Binding the YokU family protein from Bacillaceae means matching a chemically mixed surface. Its helices and loops place aromatic and aliphatic side chains among charged ones, so a binder must cover nonpolar groups without leaving charges stranded away from water or a partner. The binder here is a 126-residue nanobody (VHH).

Target sequence: MNCMWCENNQIKEAKKDCYWILPDGLSSVQILQVPALSCKNCGLYLTDEMNHEIDFALYTRNLPTRKKEILYEELINAPYKATF

Starting nanobody: QVQLVESGGGLVQPGGSLRLSCAASGFTNLFASAPIVGWFRQAPGQGLEAVAAILKKGDYIYYADSVKGRFTISRDNSKNTLYLQMNSLRAEDTAVYYCAALVEDSYSPGGYKAYWGQGTLVTVSS

Folding the sequences together gives this model.
Amino acid sequence: MNCMWCENNQIKEAKKDCYWILPDGLSSVQILQVPALSCKNCGLYLTDEMNHEIDFALYTRNLPTRKKEILYEELINAPYKATF
Amino acid sequence: QVQLVESGGGLVQPGGSLRLSCAASGFTNLFASAPIVGWFRQAPGQGLEAVAAILKKGDYIYYADSVKGRFTISRDNSKNTLYLQMNSLRAEDTAVYYCAALVEDSYSPGGYKAYWGQGTLVTVSS
Repeated sequence: MNCMWCENNQIKEAKKDCYWILPDGLSSVQILQVPALSCKNCGLYLTDEMNHEIDFALYTRNLPTRKKEILYEELINAPYKATF
Repeated sequence: QVQLVESGGGLVQPGGSLRLSCAASGFTNLFASAPIVGWFRQAPGQGLEAVAAILKKGDYIYYADSVKGRFTISRDNSKNTLYLQMNSLRAEDTAVYYCAALVEDSYSPGGYKAYWGQGTLVTVSS
């Protein structure tokens, strides 16, 4: 697998803490220990697919309403909202 | 008044195909403009799960692992209609399938409002 930024082939699996703007457009959450890629030249990054899956989860999962931080595993394992 | 109406469900044998449709009315260009549109399902005694969705941001298409390669979500914006093509159906695909759209709404908690269809039953059995 090549780096999406510089195309070198020295990519490793890593984890990264990320800030995300919530779907309301007004507040943010820190998502901890997000699966990421580490490129020797470019550092840590998420693929477009990884970013979109987090967006999808933030829109559709039933999450605690007052947390400012959430683990990635908590996010992707939360139940889907009964109504959105 | 916004309405989503599913059709195309029914009884089909394993390995068969079905095409679900979800027509929207009361909201022009709903499936073209909503941040998330998609199909969800609920099997007997199970929770709701996402099957496939189109995210406007990045023009991204999500599929559950259990349906990748077998199901295809698409839309026809000229007909304000969302589709789910289901191929190679299995008994575990038996569920009520719902279409849904999340739209922006500044008066709702979280800034979004969801519209749901009534559901269409898909039964996969020999």

All structures and outcomes below are computed predictions, and none has been tested experimentally. Each design is made from the best one so far, the current lead. Numbering is sequential along each chain and follows no antibody scheme. Residues belong to the nanobody unless labelled as the target's.

## Design 1: P35F+G58Q+G110Y

Following P35F+G58Q+G110Y, the nanobody is predicted to bind about as strongly as before. The substitutions add bulk to CDR1, CDR2 and CDR3, respectively. Neither the starting nanobody nor this variant can be placed reliably on the target, so there are no contacts to compare. The starting sequence remains the lead.

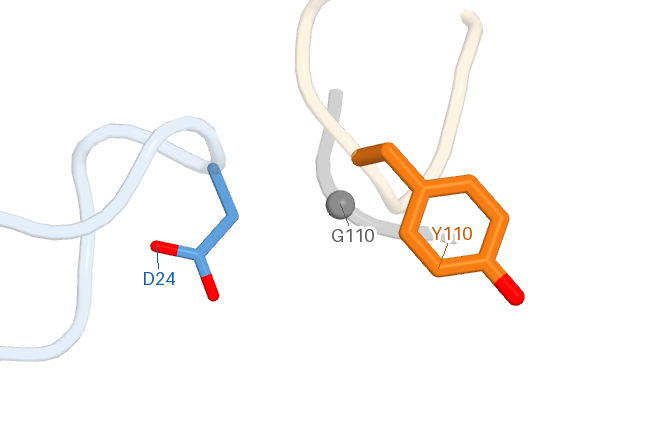
G110Y and target D24, with the old side chain in gray, the new one in orange and target residues in blue. These views use one predicted model apiece and draw its polar contacts as dashes; a bond that most other predictions lack is treated as absent in the text.

## Design 2: Y112E

In comparison to the current lead, the nanobody carrying Y112E shows essentially no change in predicted affinity. Exchanging this CDR3 aromatic ring for a carboxylate leaves the binding mode unresolved, and the substitution is set aside.

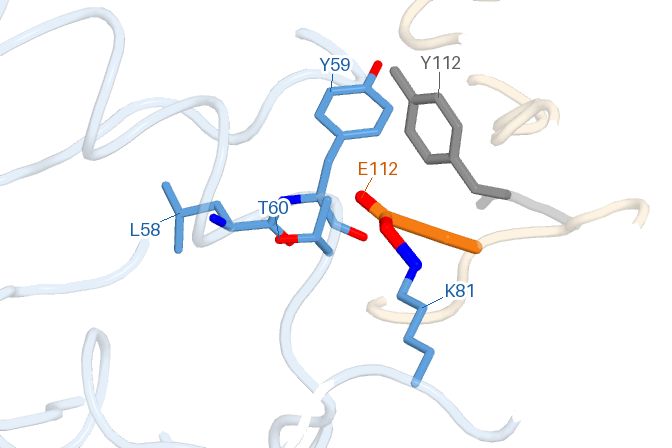
Y112E with target L58, Y59, T60 and K81, the old binder laid onto the new pose.

## Design 3: Y60F+L102F

Y60F+L102F yields a nanobody that is expected to grip the target more firmly than the current lead does. A defined complex now emerges. In CDR2, F60 rests against target E49 and H52, while F102 in CDR3 lies against target T60 and K81.

Position 60 loses only a hydroxyl, whereas position 102 gains a broad ring suited to a threonine methyl group and the hydrocarbon stem of a lysine. That ring may help seat the nanobody, but the two effects are not separated. Both substitutions are carried forward.

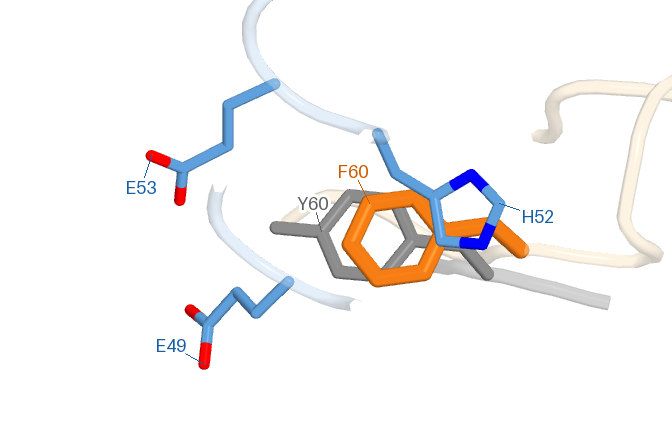
Y60F with target E49, H52 and E53.

## Design 4: I36L

Predicted affinity is about level after I36L. This CDR1 residue touches target F56, Y59 and T60 as either isoleucine or leucine. The two isomers apparently cover this largely aromatic patch equally well, and the lead keeps I36.

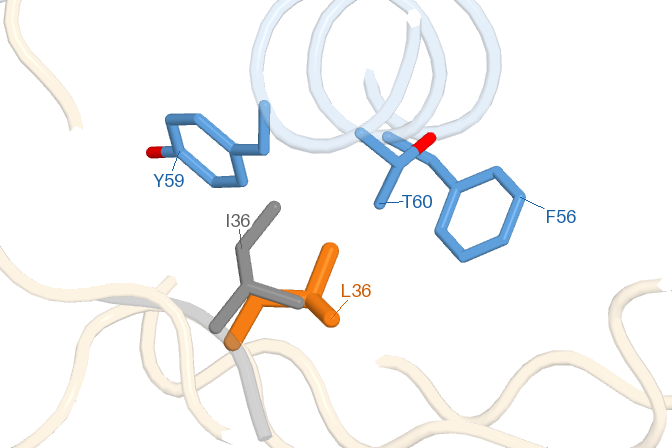
I36L with target F56, Y59 and T60.

## Design 5: G58S+F102L

Versus the current lead, the G58S+F102L variant is predicted to be the weaker binder. In the lead, G58 only grazes target H52, while F102 contacts target T60 and K81. The variant has no dependable placement. Loss of the ring is a plausible cause, although serine could also restrict the CDR2 backbone. Neither substitution is kept.

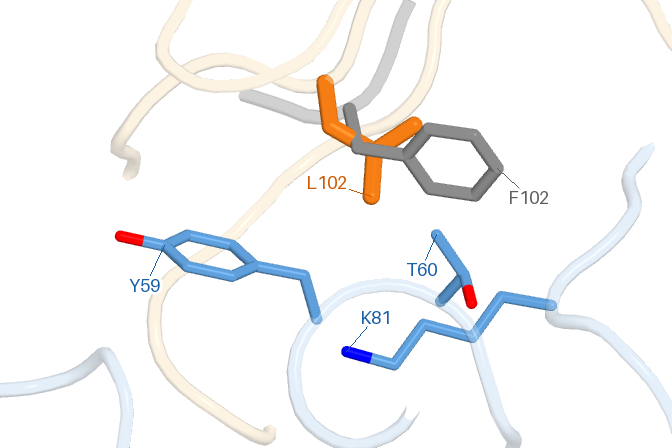
F102L with target Y59, T60 and K81.

## Design 6: I36V

Following I36V, the nanobody is predicted to bind more strongly. Valine meets the same target residues as isoleucine, F56, Y59 and T60, so the contacts alone do not explain the gain. With one carbon fewer than isoleucine or leucine, it may fit more comfortably against the rings. V36 joins the lead.

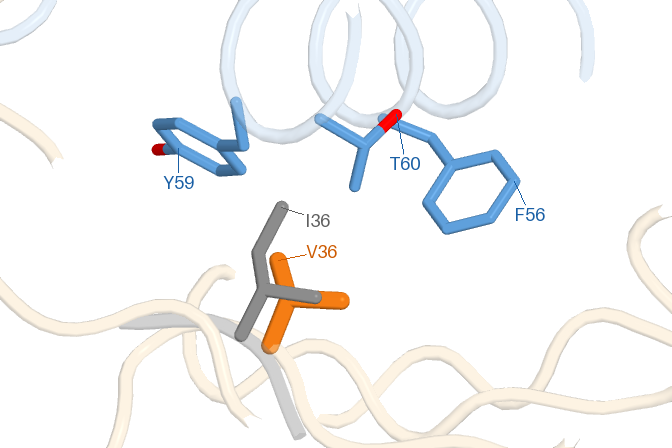
I36V with target F56, Y59 and T60.

## Design 7: L55W

In comparison to the current lead, the nanobody carrying L55W shows a loss of predicted affinity. L55 in CDR2 sits against target F56, and tryptophan additionally reaches target H52 and Y59. However, K57 loses its packing and salt bridge with target D55, and V36 separates from target T60. The bulky indole seems to gain its contacts at its neighbours' expense, and L55 stays.

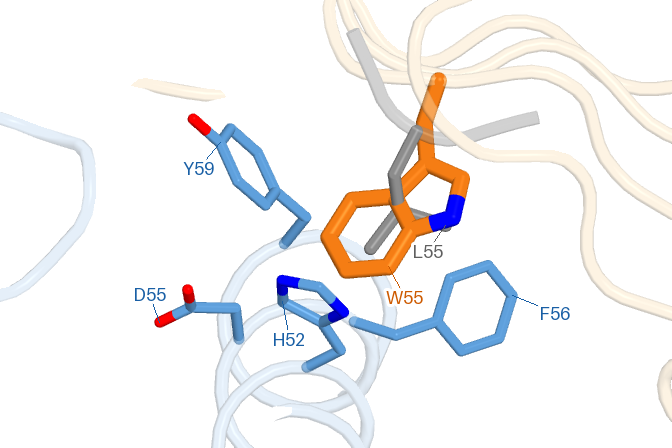
L55W with target H52, D55, F56 and Y59.

## Design 8: K57R+F102Q+A114I

K57R+F102Q+A114I yields a nanobody with a far weaker modelled grip than the current lead. Beforehand, K57 pairs with target D55, F102 contacts target T60 and K81, and A114 in CDR3 also touches target K81. Afterwards, no reliable complex is obtained.

Arginine preserves the charge, so the polar glutamine or the bulkier isoleucine may be the greater disturbance, but none is tested alone. All three are discarded.

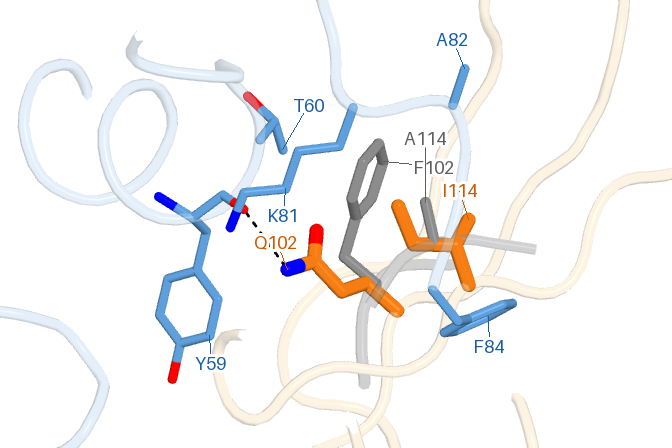
F102Q+A114I with target Y59, T60, K81, A82 and F84.

## Design 9: P109L

Computed affinity rises with P109L. Proline at this CDR3 position touches target T65, whereas leucine reaches target V29, L63, K67 and I70. This mostly aliphatic cluster suits a branched hydrocarbon, and removing proline may also free the loop to approach it.

Elsewhere, P35 gains target Y59, framework A50 gains target Y80, and framework L48 moves from target Y80 to target F84. F102 and Y112 lose their packing against target K81. The variant becomes the lead.

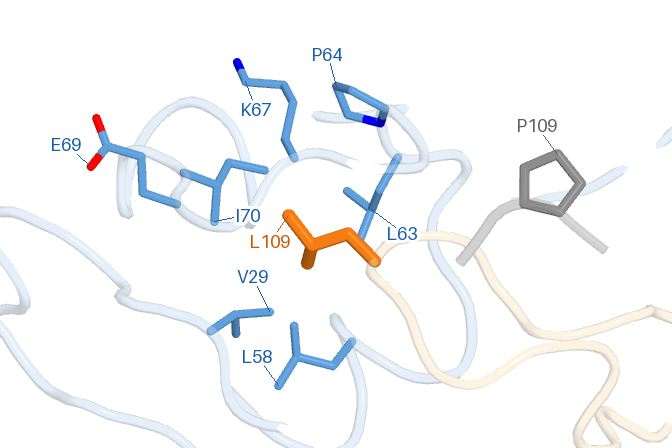
P109L with target V29, L58, L63, P64, K67, E69 and I70, the old binder laid onto the new pose.

## Design 10: K57T+Y107R+A114T

Versus the current lead, K57T+Y107R+A114T is expected to give the weaker binder. T57 cannot maintain the salt bridge to target D55. In CDR3, Y107 lies against target D24, but R107 finds no lasting partner despite its complementary charge. T114 makes fuller contact with target K81 than alanine does, while L109 loses target V29, K67 and I70. The losses appear to outweigh that one gain, and the lead is unchanged.

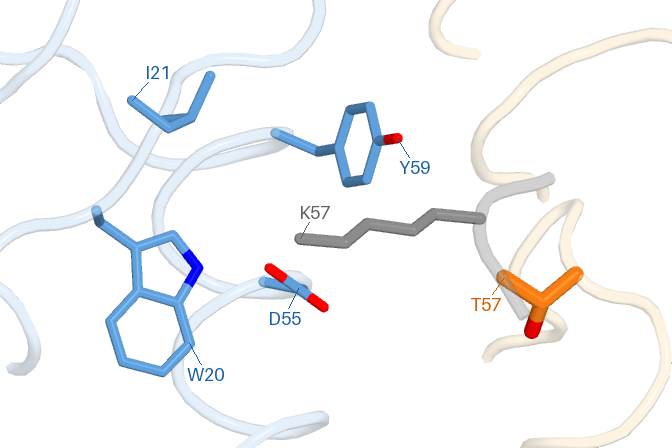
K57T with target W20, I21, D55 and Y59.

## Design 11: A53W+Y107K

Following A53W+Y107K, the nanobody is predicted to bind more weakly. W53 in CDR2 contacts target F56, as alanine already does, and K107 gives up the contact with target D24. A50 loses target Y80, Y62 loses target F56, and L48 trades target F84 for target Y80.

New packing of L55 with target Y59 and of A114 with target K81 does not compensate. Crowding at position 53 and loss of the ring at 107 could both contribute, and neither substitution is retained.

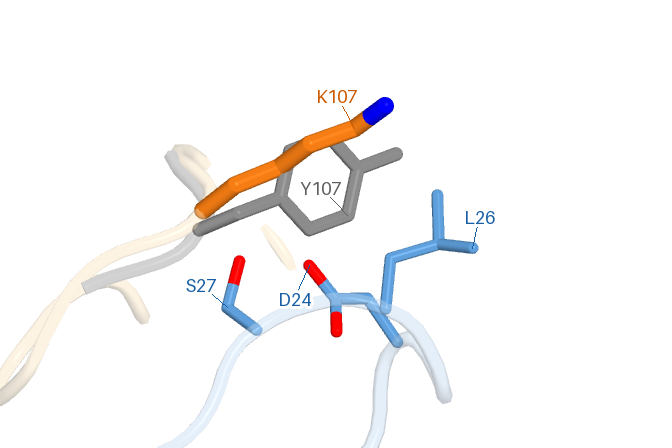
Y107K with target D24, L26 and S27.

## Design 12: F60Y+G110D+Y112E

In comparison to the current lead, the nanobody carrying F60Y+G110D+Y112E shows a gain in predicted affinity. Restored Y60 still touches target H52. Positions 110 and 112 lose their backbone hydrogen bonds to target K81, and D110 has no persistent contact. Position 112 also leaves target P23 and Y59, and its glutamate forms a salt bridge with target R66.

The nanobody shifts on the target. F102 gains target Y59 and K81, and L48 gains target Y80, while V36, A50 and Y62 lose target T60, Y80 and F56, respectively. Y107 now occupies a largely hydrophobic pocket that includes target V29 and L63.

Y112E alone is neutral in design 2, so any benefit from it probably depends on an established interface or on the accompanying substitutions. All three are carried forward.

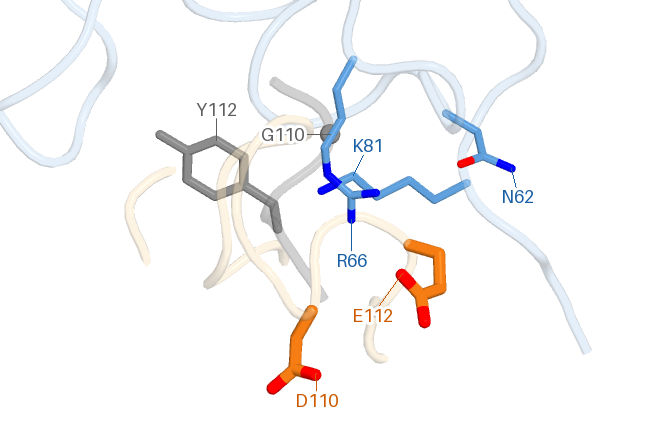
Y112E+G110D with target N62, R66 and K81, the old binder laid onto the new pose.

## Design 13: P35Y+A53G+F102L

Predicted affinity falls sharply with P35Y+A53G+F102L. In the lead, P35 touches target Y59, A53 touches target F56, and F102 spans target Y59, T60 and K81. The variant cannot be positioned with confidence. All three substitutions alter packing against the same target helix, so the cause is not isolated, although the result echoes the earlier replacements of F102. The lead stands.

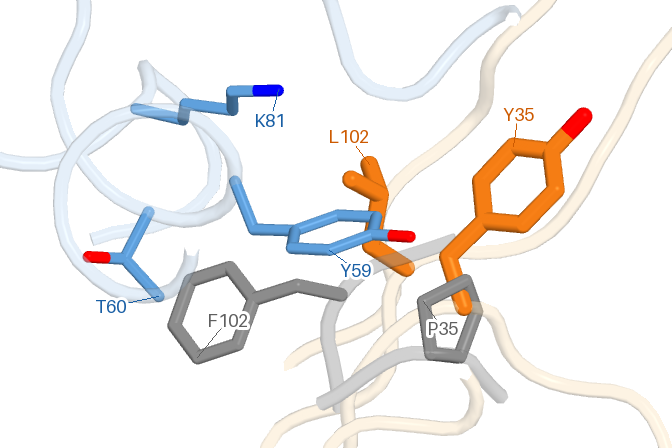
F102L+P35Y with target Y59, T60 and K81.

## Design 14: D105Y

Versus the current lead, the D105Y variant is modelled as the weaker binder. D105 in CDR3 contacts target P23 and Y59. Tyrosine keeps both, adds target L22 and L58, and hydrogen-bonds to target D55.

However, Y107 loses its hydrogen bond to the backbone of target K67, and contact with target F84 passes from Y98 to K113 and Y115. The larger side chain may push the loop out of its preferred fit. D105 is kept.

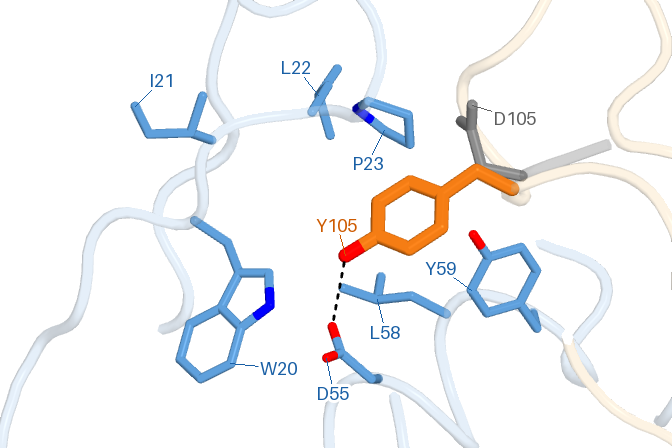
D105Y with target W20, I21, L22, P23, D55, L58 and Y59.

## Design 15: Y107S

Following Y107S, the nanobody is predicted to bind far more weakly. Y107 nestles among target L22, V29, L58, L63, R66 and K67. Its backbone hydrogen-bonds to target R66, and its hydroxyl to the backbone of target K67. Serine keeps none of these interactions.

The nanobody shifts, breaking the contacts of L55, F102 and E104 with target H52, Y59 and K81, respectively, although V36 regains target T60 and Y62 regains target F56. This single substitution points to Y107 as an anchor, and the lead retains it.

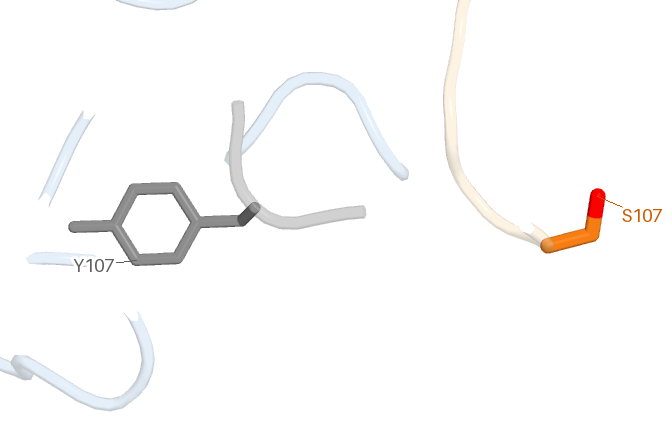
Y107S, with the old binder laid onto the new pose and no target residues drawn.

## Design 16: D105Y+Y107N

In comparison to the current lead, the nanobody carrying D105Y+Y107N shows a loss of computed affinity. Y105 extends beyond target P23 and Y59 to target W20, L22, D55 and L58, again hydrogen-bonding to that aspartate. N107 preserves the bond to the backbone of target K67 but none of the ring's packing.

The K57 salt bridge to target D55 and the S108 backbone bond to target R66 also disappear. The retained bond or the added Y105 packing may explain why the drop is smaller than with Y107S. The pair is not adopted.

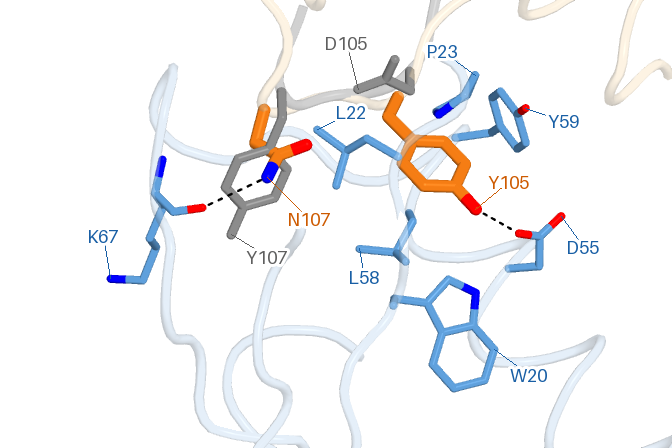
D105Y+Y107N with target W20, L22, P23, D55, L58, Y59 and K67.

## Design 17: N29G+E104A+Y107D

N29G+E104A+Y107D yields a nanobody expected to hold the target far less firmly than the current lead does. Position 29 in CDR1 has no stable contact before or after. A104 loses the backbone hydrogen bond to target K81, and D107 loses all of the tyrosine's interactions.

As the nanobody shifts, F102 leaves target Y59 and D105 leaves target P23 and Y59, while Y62 gains target F56. A short, charged side chain is poorly suited to the pocket and probably accounts for much of the loss, though it is not tested alone. The lead is unchanged.

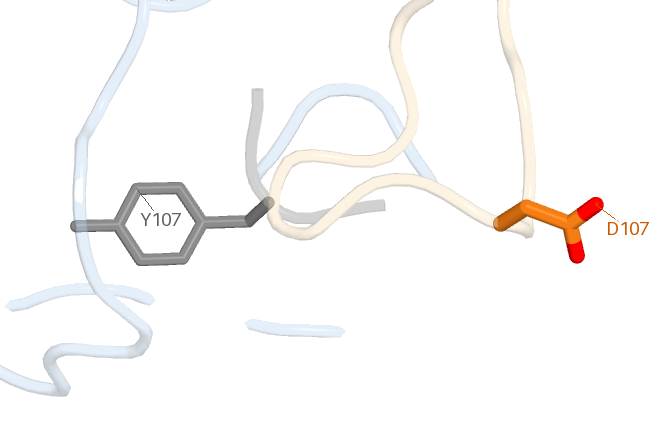
Y107D, with the old binder laid onto the new pose and no target residues drawn.

## Design 18: V36Y+Y107V

Predicted affinity drops steeply with V36Y+Y107V. In the lead, V36 meets target F56 and Y59 and Y107 fills its pocket, but the variant has no trustworthy binding mode. Tyrosine may be too large at position 36, while valine at 107 is hydrophobic but lacks both the ring's reach and its hydroxyl. Either could be responsible, and neither is kept.

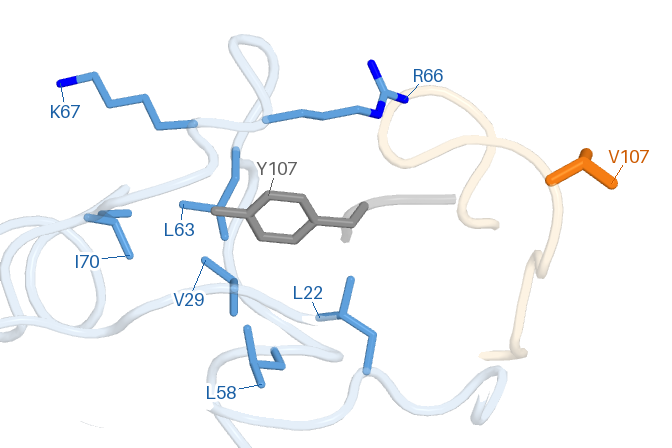
Y107V with target L22, V29, L58, L63, R66, K67 and I70, the variant laid onto the earlier design's pose.

## What the predictions favor

The best nanobody overall is design 12, which has a confidently modelled interface and is predicted to bind far better than the start. It carries I36V+L102F+P109L+G110D+Y112E, with position 60 back at its original tyrosine.

Final sequence: QVQLVESGGGLVQPGGSLRLSCAASGFTNLFASAPVVGWFRQAPGQGLEAVAAILKKGDYIYYADSVKGRFTISRDNSKNTLYLQMNSLRAEDTAVYYCAAFVEDSYSLDGEKAYWGQGTLVTVSS

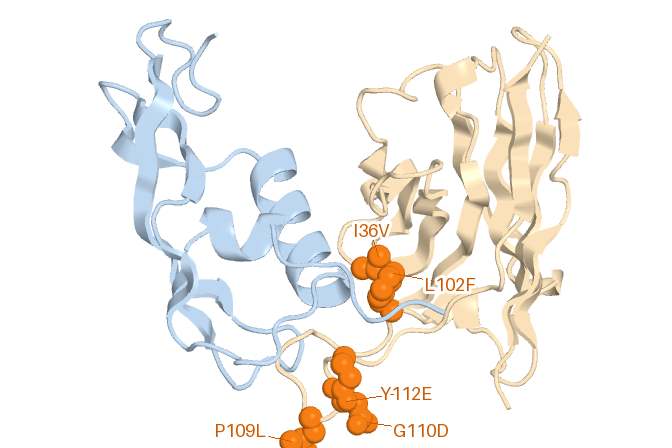
The whole final complex, with the target in pale blue, the binder in pale orange and side chains that differ from the start as orange spheres.

The predictions favor two aromatic anchors in CDR3. Y107 has the more direct support: its ring fills the pocket lined by target L22, V29, L58 and L63, and its hydroxyl reaches the target backbone. F102 covers target Y59, T60 and K81, and every design that removes it fares worse, though always alongside other substitutions.

Around target F56 and Y59, compact nonpolar side chains are preferred, with valine at 36 accompanied by P35, A53 and L55. Leucine is favored over proline at 109, although only its backbone engages the target in the final complex. Framework F40, L48, Y98 and W116 extend the interface over target Y80 and A82 to F84. The favored charges are a positive K57 opposite target D55 and a negative E112 opposite target R66, supported by CDR3 backbone hydrogen bonds to target R66 and K81.

The predictions argue against small or charged residues at 107, loss of the ring at 102, and large aromatics at 55 or 105, where extra local contact comes with the loss of salt bridges or hydrogen bonds nearby.